The target is a bacterial TOBE domain protein.

Target sequence: MISGSVTRQGIYADKKDICELYIDKDCSHYLPHEHGKKKIININIGTKTYEAGVHETKEGVVWISSVLYERNQKKVKARLVDALAAIGLRKGDPVKIKLNNDGIFSVVR

Starting binder sequence: SEEDEVEDQMEDLFEQARAVGIDAQELARLGRLLVDVMESASERERRRFVRRQRRFRRELQAALAAGDRERIRRILRRMDRYFRRLAQ

The two are predicted to dock like this:
Amino acid sequence: MISGSVTRQGIYADKKDICELYIDKDCSHYLPHEHGKKKIININIGTKTYEAGVHETKEGVVWISSVLYERNQKKVKARLVDALAAIGLRKGDPVKIKLNNDGIFSVVR
Amino acid sequence: SEEDEVEDQMEDLFEQARAVGIDAQELARLGRLLVDVMESASERERRRFVRRQRRFRRELQAALAAGDRERIRRILRRMDRYFRRLAQ
């Protein structure tokens, strides 16, 4: 089980929060990560599966991008804040993520 | 919309820039300027803005792929000047 938090990093023009999923340092090794390179995972949030970027700083801070792409669509962009809201998660909330046997991650409420 | 797409694409690139060590406060300021432009620009200005952002996006993507931190900073400076001009 991967632990993290919904972290606000800014605000969009329509006043919605720009949120990322920060990953607790002791859990970062469960995600593909490379300093300076965006790695791609597949992640289920609610009823949808997304492609999501995973970022890492030089200091080993790992987070999941605020911008998602619906996996089986015409690369439709989605905002993480909207995907999380659909399952009742908002800024400041803790989050749990599991890795399924098929290699797809899932946000667990 | 094409404007929402621009904002989302730029945020994605700003996160990548942050990961390679570009100052987080500088990137936050650029994000705020982008929001200011999107809120204040006329319809014609917004259309031109969207077109210019495509060029900035391509340049920034190439600089990120090359790991060229100085080139990344030059592009961000040009974006900053452009956003400030439009926000007037």
């Amino acid at each position: 089980m991967i632990s993290g938090s919904v972290t606000r990093q800014g605000i969009y023009a329509d006043k919605k929060d720009i949120c990322e999923l920060y990953i607790d340092k002791d859990c970062s090794h469960y995600l593909p990560h490379e300093h300076g390179k965006k790695k791609i995972i597949n992640i289920n949030i609610g009823t949808k599966t997304y492609e999501a970027g995973v970022h890492e700083t030089k200091e080993g801070v790992v987070w999941i991008s605020s911008v998602l792409y619906e996996r089986n669509q015409k690369k439709v962009k989605a905002r993480l804040v909207d995907a999380l809201a659909a399952i009742g998660l908002r800024k400041g909330d803790p989050v749990k993520i599991k890795l399924n046997n098929d290699g797809i991650f899932s946000v667990v409420r | 919309s094409e404007e929402d797409e621009v904002e989302d694409q730029m945020e994605d690139l700003f996160e990548q820039a942050r990961a390679v060590g570009i100052d987080a406060q500088e990137l936050a300021r650029l994000g705020r300027l982008l929001v200011d432009v999107m809120e204040s620009a006329s319809e014609r200005e917004r259309r031109r803005f969207v077109r210019r952002q495509r060029r900035f996006r391509r340049e920034l993507q190439a600089a990120l792929a090359a790991g060229d931190r100085e080139r990344i900073r030059r592009i961000l400076r040009r974006m900053d000047r452009y956003f400030r001009r439009l926000a007037q």

None of these binders has been made or assayed, and all structures and binding effects are computed predictions.

Round 1 makes the edit E15V in the binder's first helix. E15 hydrogen-bonds to target W63, S65 and S66 and rests against H55, although it lies near the like-charged target E20. The edit probably impairs binding. The variant cannot be placed reliably on the target, likely because valine cannot supply those hydrogen bonds. The starting design remains the running best.

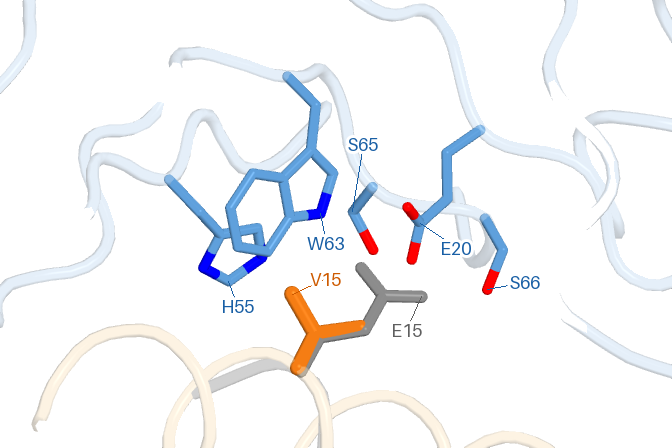
E15V is overlaid on the earlier pose near target H55, W63, S65 and S66, with the old side chain gray, the new one orange and target residues blue. Only one of the repeated predictions is pictured each time, with dashes for its possible hydrogen bonds; only those that persist from model to model count as bonds in the text.

Round 2 tries D12E, where the aspartate forms a salt bridge with target K38. Per the model, the edit probably boosts affinity greatly. The glutamate lies against target V67 and Y69 and hydrogen-bonds to Y69, in place of the bridge. Its extra methylene seems to provide the reach to this strand surface. D12E is carried forward.

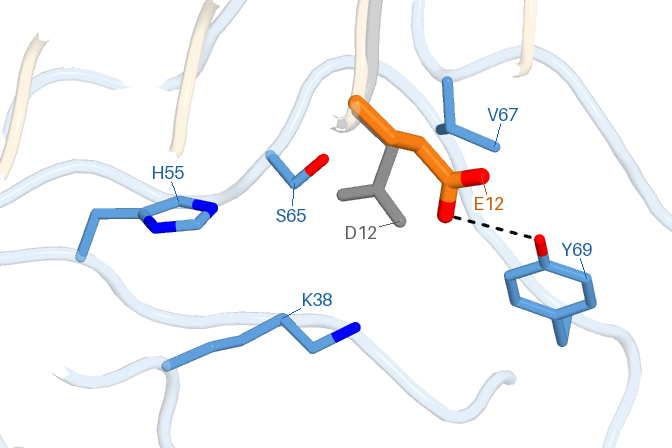
D12E is shown with target K38, V67 and Y69.

Round 3 combines E11Y and E12K. Binder E11 touches target I18 and sits near target E20, while binder E12 holds V67 and Y69. Should the binder carry both edits, its predicted affinity will fall sharply. No dependable pose emerges. A bulky ring and a charge reversal arrive together, so this round cannot separate their effects, and neither is kept.

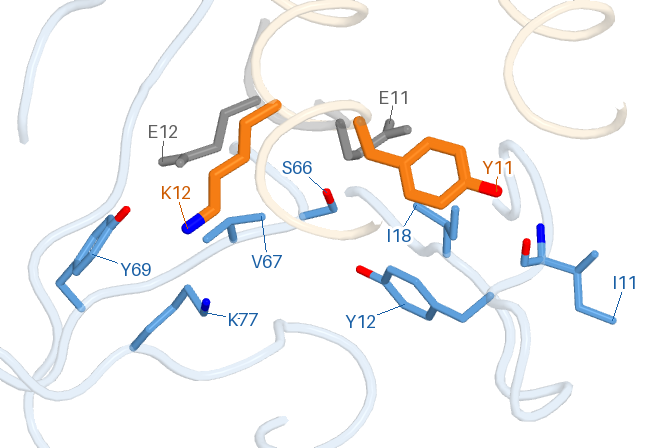
E11Y and E12K are overlaid on the earlier pose near target I18, V67 and Y69.

Round 4 tests Q9T at a first-helix position with no lasting target contact. Versus the running best, the variant is predicted to bind about equally well. The threonine hydrogen-bonds to target K77, but a bond to a flexible lysine may gain little over hydration. The edit is not adopted.

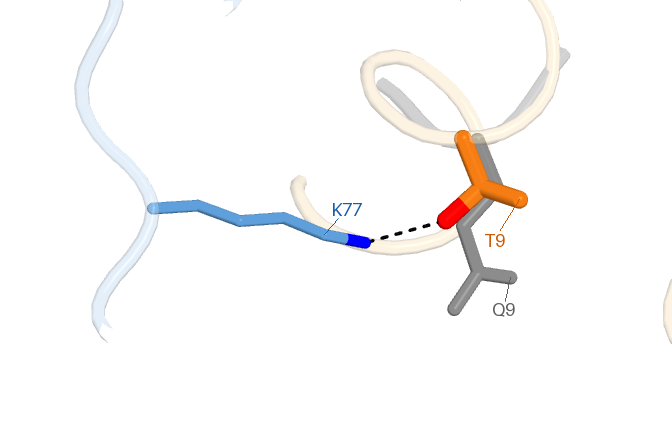
Q9T is shown with target K77.

Round 5 makes V35A in the second helix, where the valine leans on target Y12 and A13. Once the edit is made, the binder is expected to grip about as tightly as the running best. Alanine retains only the A13 contact, suggesting that the valine's extra bulk contributes little. The running best is unchanged.

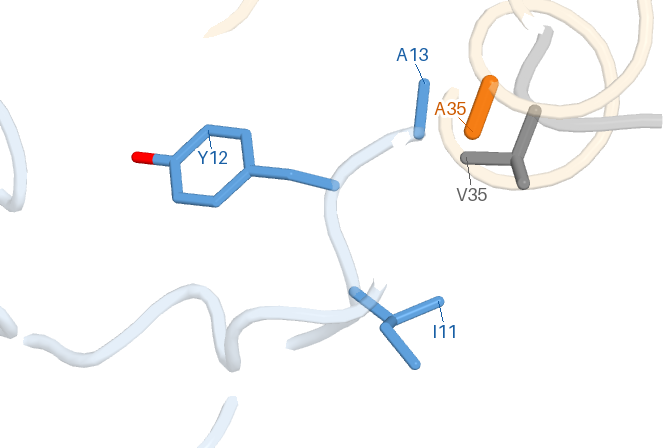
V35A is shown with target I11, Y12 and A13.

Round 6 introduces A19L. This first-helix alanine grazes target H35, G36, W63 and the stretch from H55 to K58. The edit probably impairs binding severely. The model finds no convincing placement, plausibly because a site enclosed by so much target surface has no room for leucine. Alanine stays.

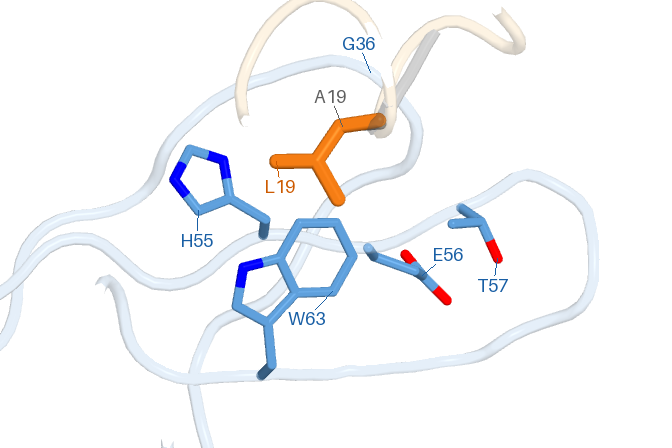
A19L is overlaid on the earlier pose near target G36, H55, T57 and W63.

Round 7 tries E15M, replacing the glutamate that here hydrogen-bonds to target H55, W63, S65 and S66. Per the model, the edit probably lowers affinity greatly. The variant's pose is uncertain. Methionine has similar reach to glutamate, which points to the carboxylate as the feature that matters. The edit is dropped.

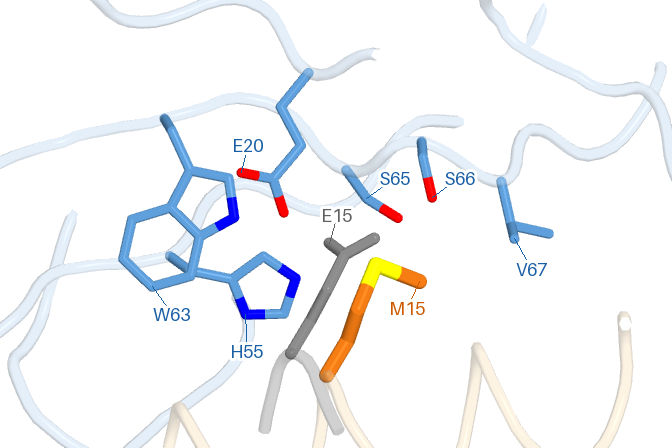
E15M is shown with target H55, W63, S65 and S66.

Round 8 makes D8L, removing a first-helix aspartate that forms salt bridges with target K77 and R79. Should the binder carry this edit, its computed affinity will rise. Leucine nestles among target Y12, V67, K77 and R79, while binder E7 loses its own bridge to R79. Covering the ring, the valine and the aliphatic stems of the basic residues apparently outweighs the lost ion pairs. D8L joins the running best.

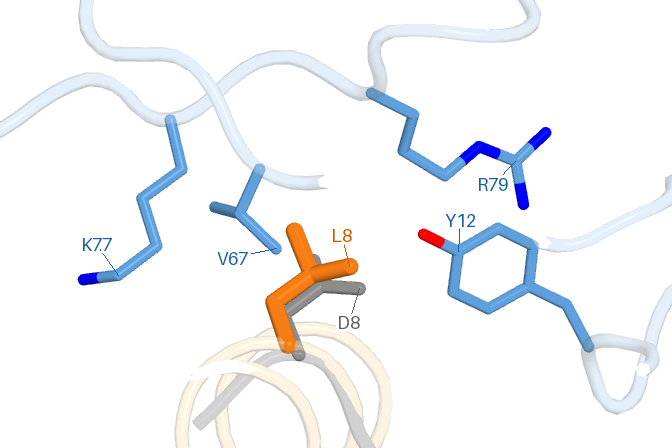
D8L is shown with target Y12, V67, K77 and R79.

Round 9 tests E12K alone, at the glutamate that contacts target V67 and hydrogen-bonds to Y69. Versus the running best, the variant is predicted to bind far worse. It has no trustworthy pose. Lysine cannot accept the hydrogen bond and may be repelled by target K38 and K77. This edit could therefore account for round 3, leaving the effect of E11Y unknown. Glutamate is retained.

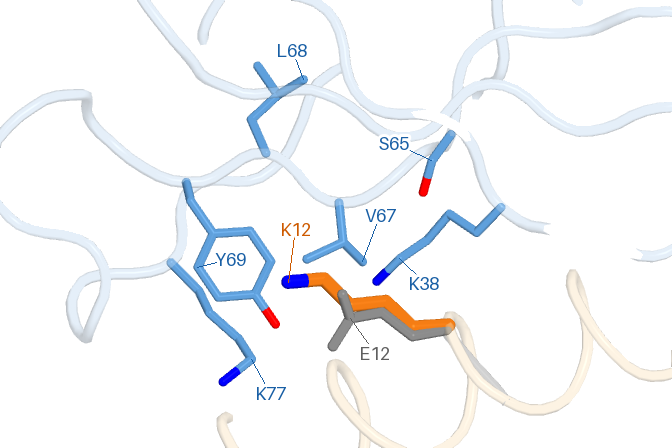
E12K is overlaid on the earlier pose near target K38, V67, Y69 and K77.

Round 10 tries E39Y, where the second-helix glutamate pairs with target K15. Once the edit is made, the modelled grip is about as tight as that of the running best. Tyrosine rests on target A13 instead, so either the new contact offsets the salt bridge or neither matters much. The edit is set aside.

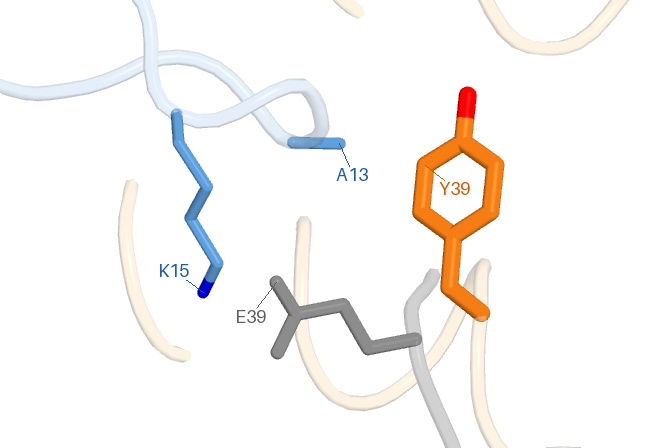
E39Y is shown with target A13 and K15.

Round 11 pairs E7D with E15A. Binder E7 touches target Y12 and hydrogen-bonds to the backbone of A13, and binder E15 bonds to target W63, S65 and S66. The pair probably impairs binding severely. D7 makes no stable contact, and A15 touches only H55. Binder E12 gains bonds to target K38 and S65, but binder E5 and L8 leave K77. Losing the E15 network is a likely cause, given rounds 1 and 7, although the shorter D7 may contribute. Both edits are discarded.

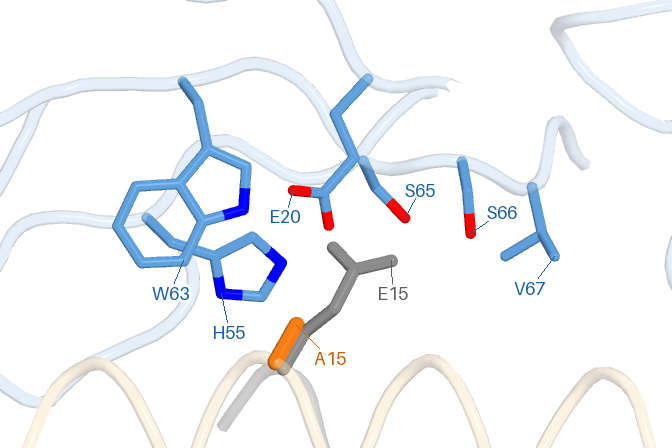
E15A is shown with target H55, W63, S65 and S66.

Round 12 makes L8Q, at the leucine seated among target Y12, V67, K77 and R79. Per the model, the edit probably lowers affinity greatly. Glutamine keeps only the V67 contact, and binder E5 loses its salt bridge to K77. Together with round 8, this suggests that the site prefers a nonpolar side chain. Leucine stays.

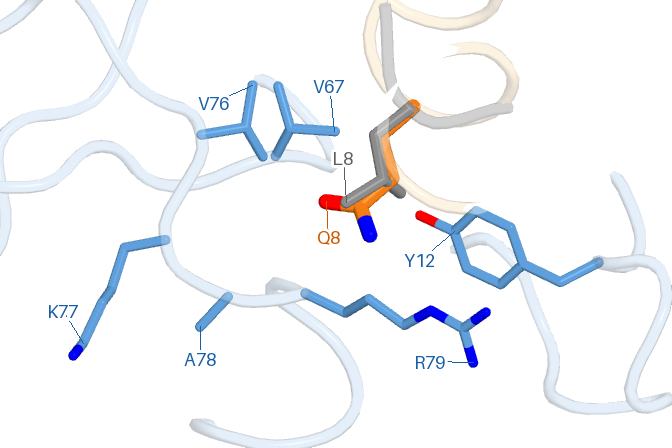
L8Q is shown with target Y12, V67, K77 and R79.

Round 13 combines Q9T and M38L. Binder Q9 only skims target K77, and binder M38, in the second helix, skims target A13. Should the binder carry both, its predicted affinity will rise. The new residues touch the same partners just as lightly, so contacts do not explain the gain. Q9T was neutral on an earlier design, but M38L has not been tested alone. Both are carried forward.

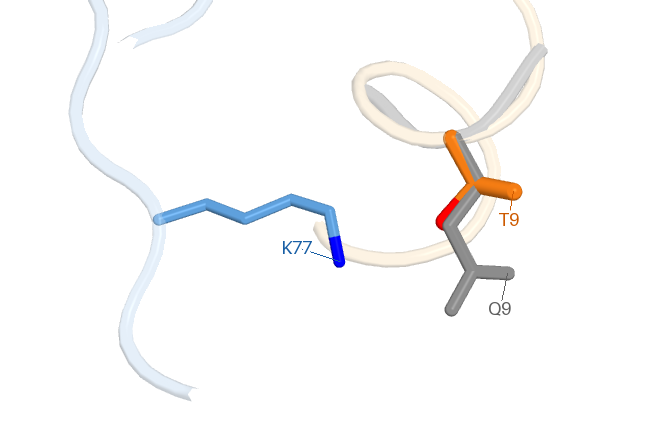
Q9T is shown with target K77.

Round 14 applies Q16D, V35A, R57I and E70R. Binder Q16 brushes target K38 and H55, and V35 lies against target Y12 and A13. Binder R57 and E70, in the third and fourth helices, have no persistent target contact. Versus the running best, the variant is predicted to bind better. D16 forms a salt bridge with K38, A35 makes only glancing contact, and I57 and R70 remain off the interface. Binder T9 gains a hydrogen bond to target K77, while binder E15 and A19 engage target H55 more closely. The new bridge may help, but no single edit can be credited. All four are kept.

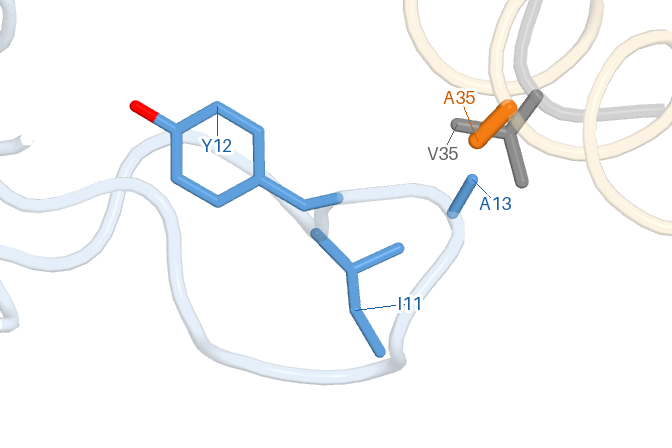
V35A is shown with target I11, Y12 and A13.

Round 15 tests E39S, again at the glutamate paired with target K15. Once the edit is made, the binder is expected to hold the target about as tightly as the running best does. Serine touches target A13. With small and large replacements both tolerated, the salt bridge appears dispensable. The running best is unchanged.

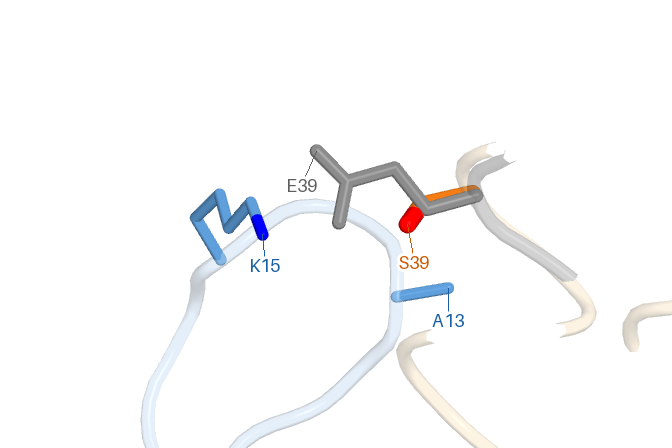
E39S is shown with target A13 and K15.

Round 16 combines L8A, E11L, E15A and E39Q. Binder L8 fills the site around target Y12 and V67, E11 touches I18, E15 bonds to H55, W63, S65 and S66, and E39 pairs with K15. The set probably impairs binding severely. Binder L11 contacts target Y12 and I18, and Q39 hydrogen-bonds to K15 and the A13 backbone. However, A8 touches only target V76, and A15 has just faint contacts. Elsewhere, binder E5 and T9 lose their bonds to target K77 and binder E12 its bond to Y69, despite new bonds from E7 to target R79 and E12 to target H55. Truncating positions 8 and 15 likely dominates, though no edit is isolated. None is kept.

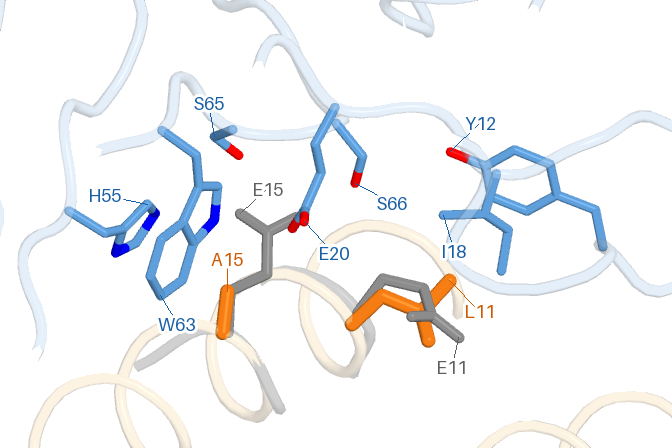
E15A and E11L are shown with target Y12, I18, H55, W63, S65 and S66.

The best design overall comes from round 14 and carries D8L, Q9T, D12E, Q16D, V35A, M38L, R57I and E70R. It has a confidently modelled interface and is predicted to bind far better than the starting design.

Final binder sequence: SEEDEVELTMEELFEDARAVGIDAQELARLGRLLADVLESASERERRRFVRRQRRFIRELQAALAAGDRRRIRRILRRMDRYFRRLAQ

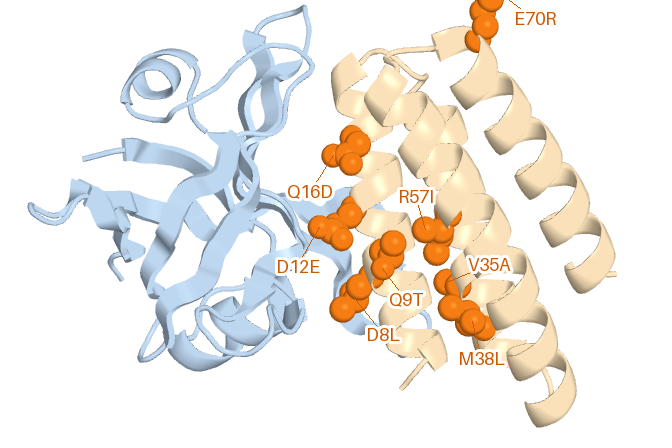
The final complex shows the target in pale blue and the binder in pale orange, with side chains that differ from the start as orange spheres.

For this target, the predictions favor an interface carried by the binder's first helix. Position 8 suits a leucine against target Y12, V67, K77 and R79. Position 12 suits glutamate, which is acidic and long enough to reach target Y69 and, in the final design, also pairs with K38. Position 15 needs its glutamate for hydrogen bonds to target H55, W63, S65 and S66, despite the nearby target E20. Position 19 should stay small.

Binder E5, D16 and R18 add salt bridges to target K77, K38 and E20, respectively, although their individual value is untested. Second-helix positions 35 and 39 tolerate the replacements tried. The predictions disfavor a polar residue at 8, a positive charge at 12, a nonpolar residue at 15 and added bulk at 19.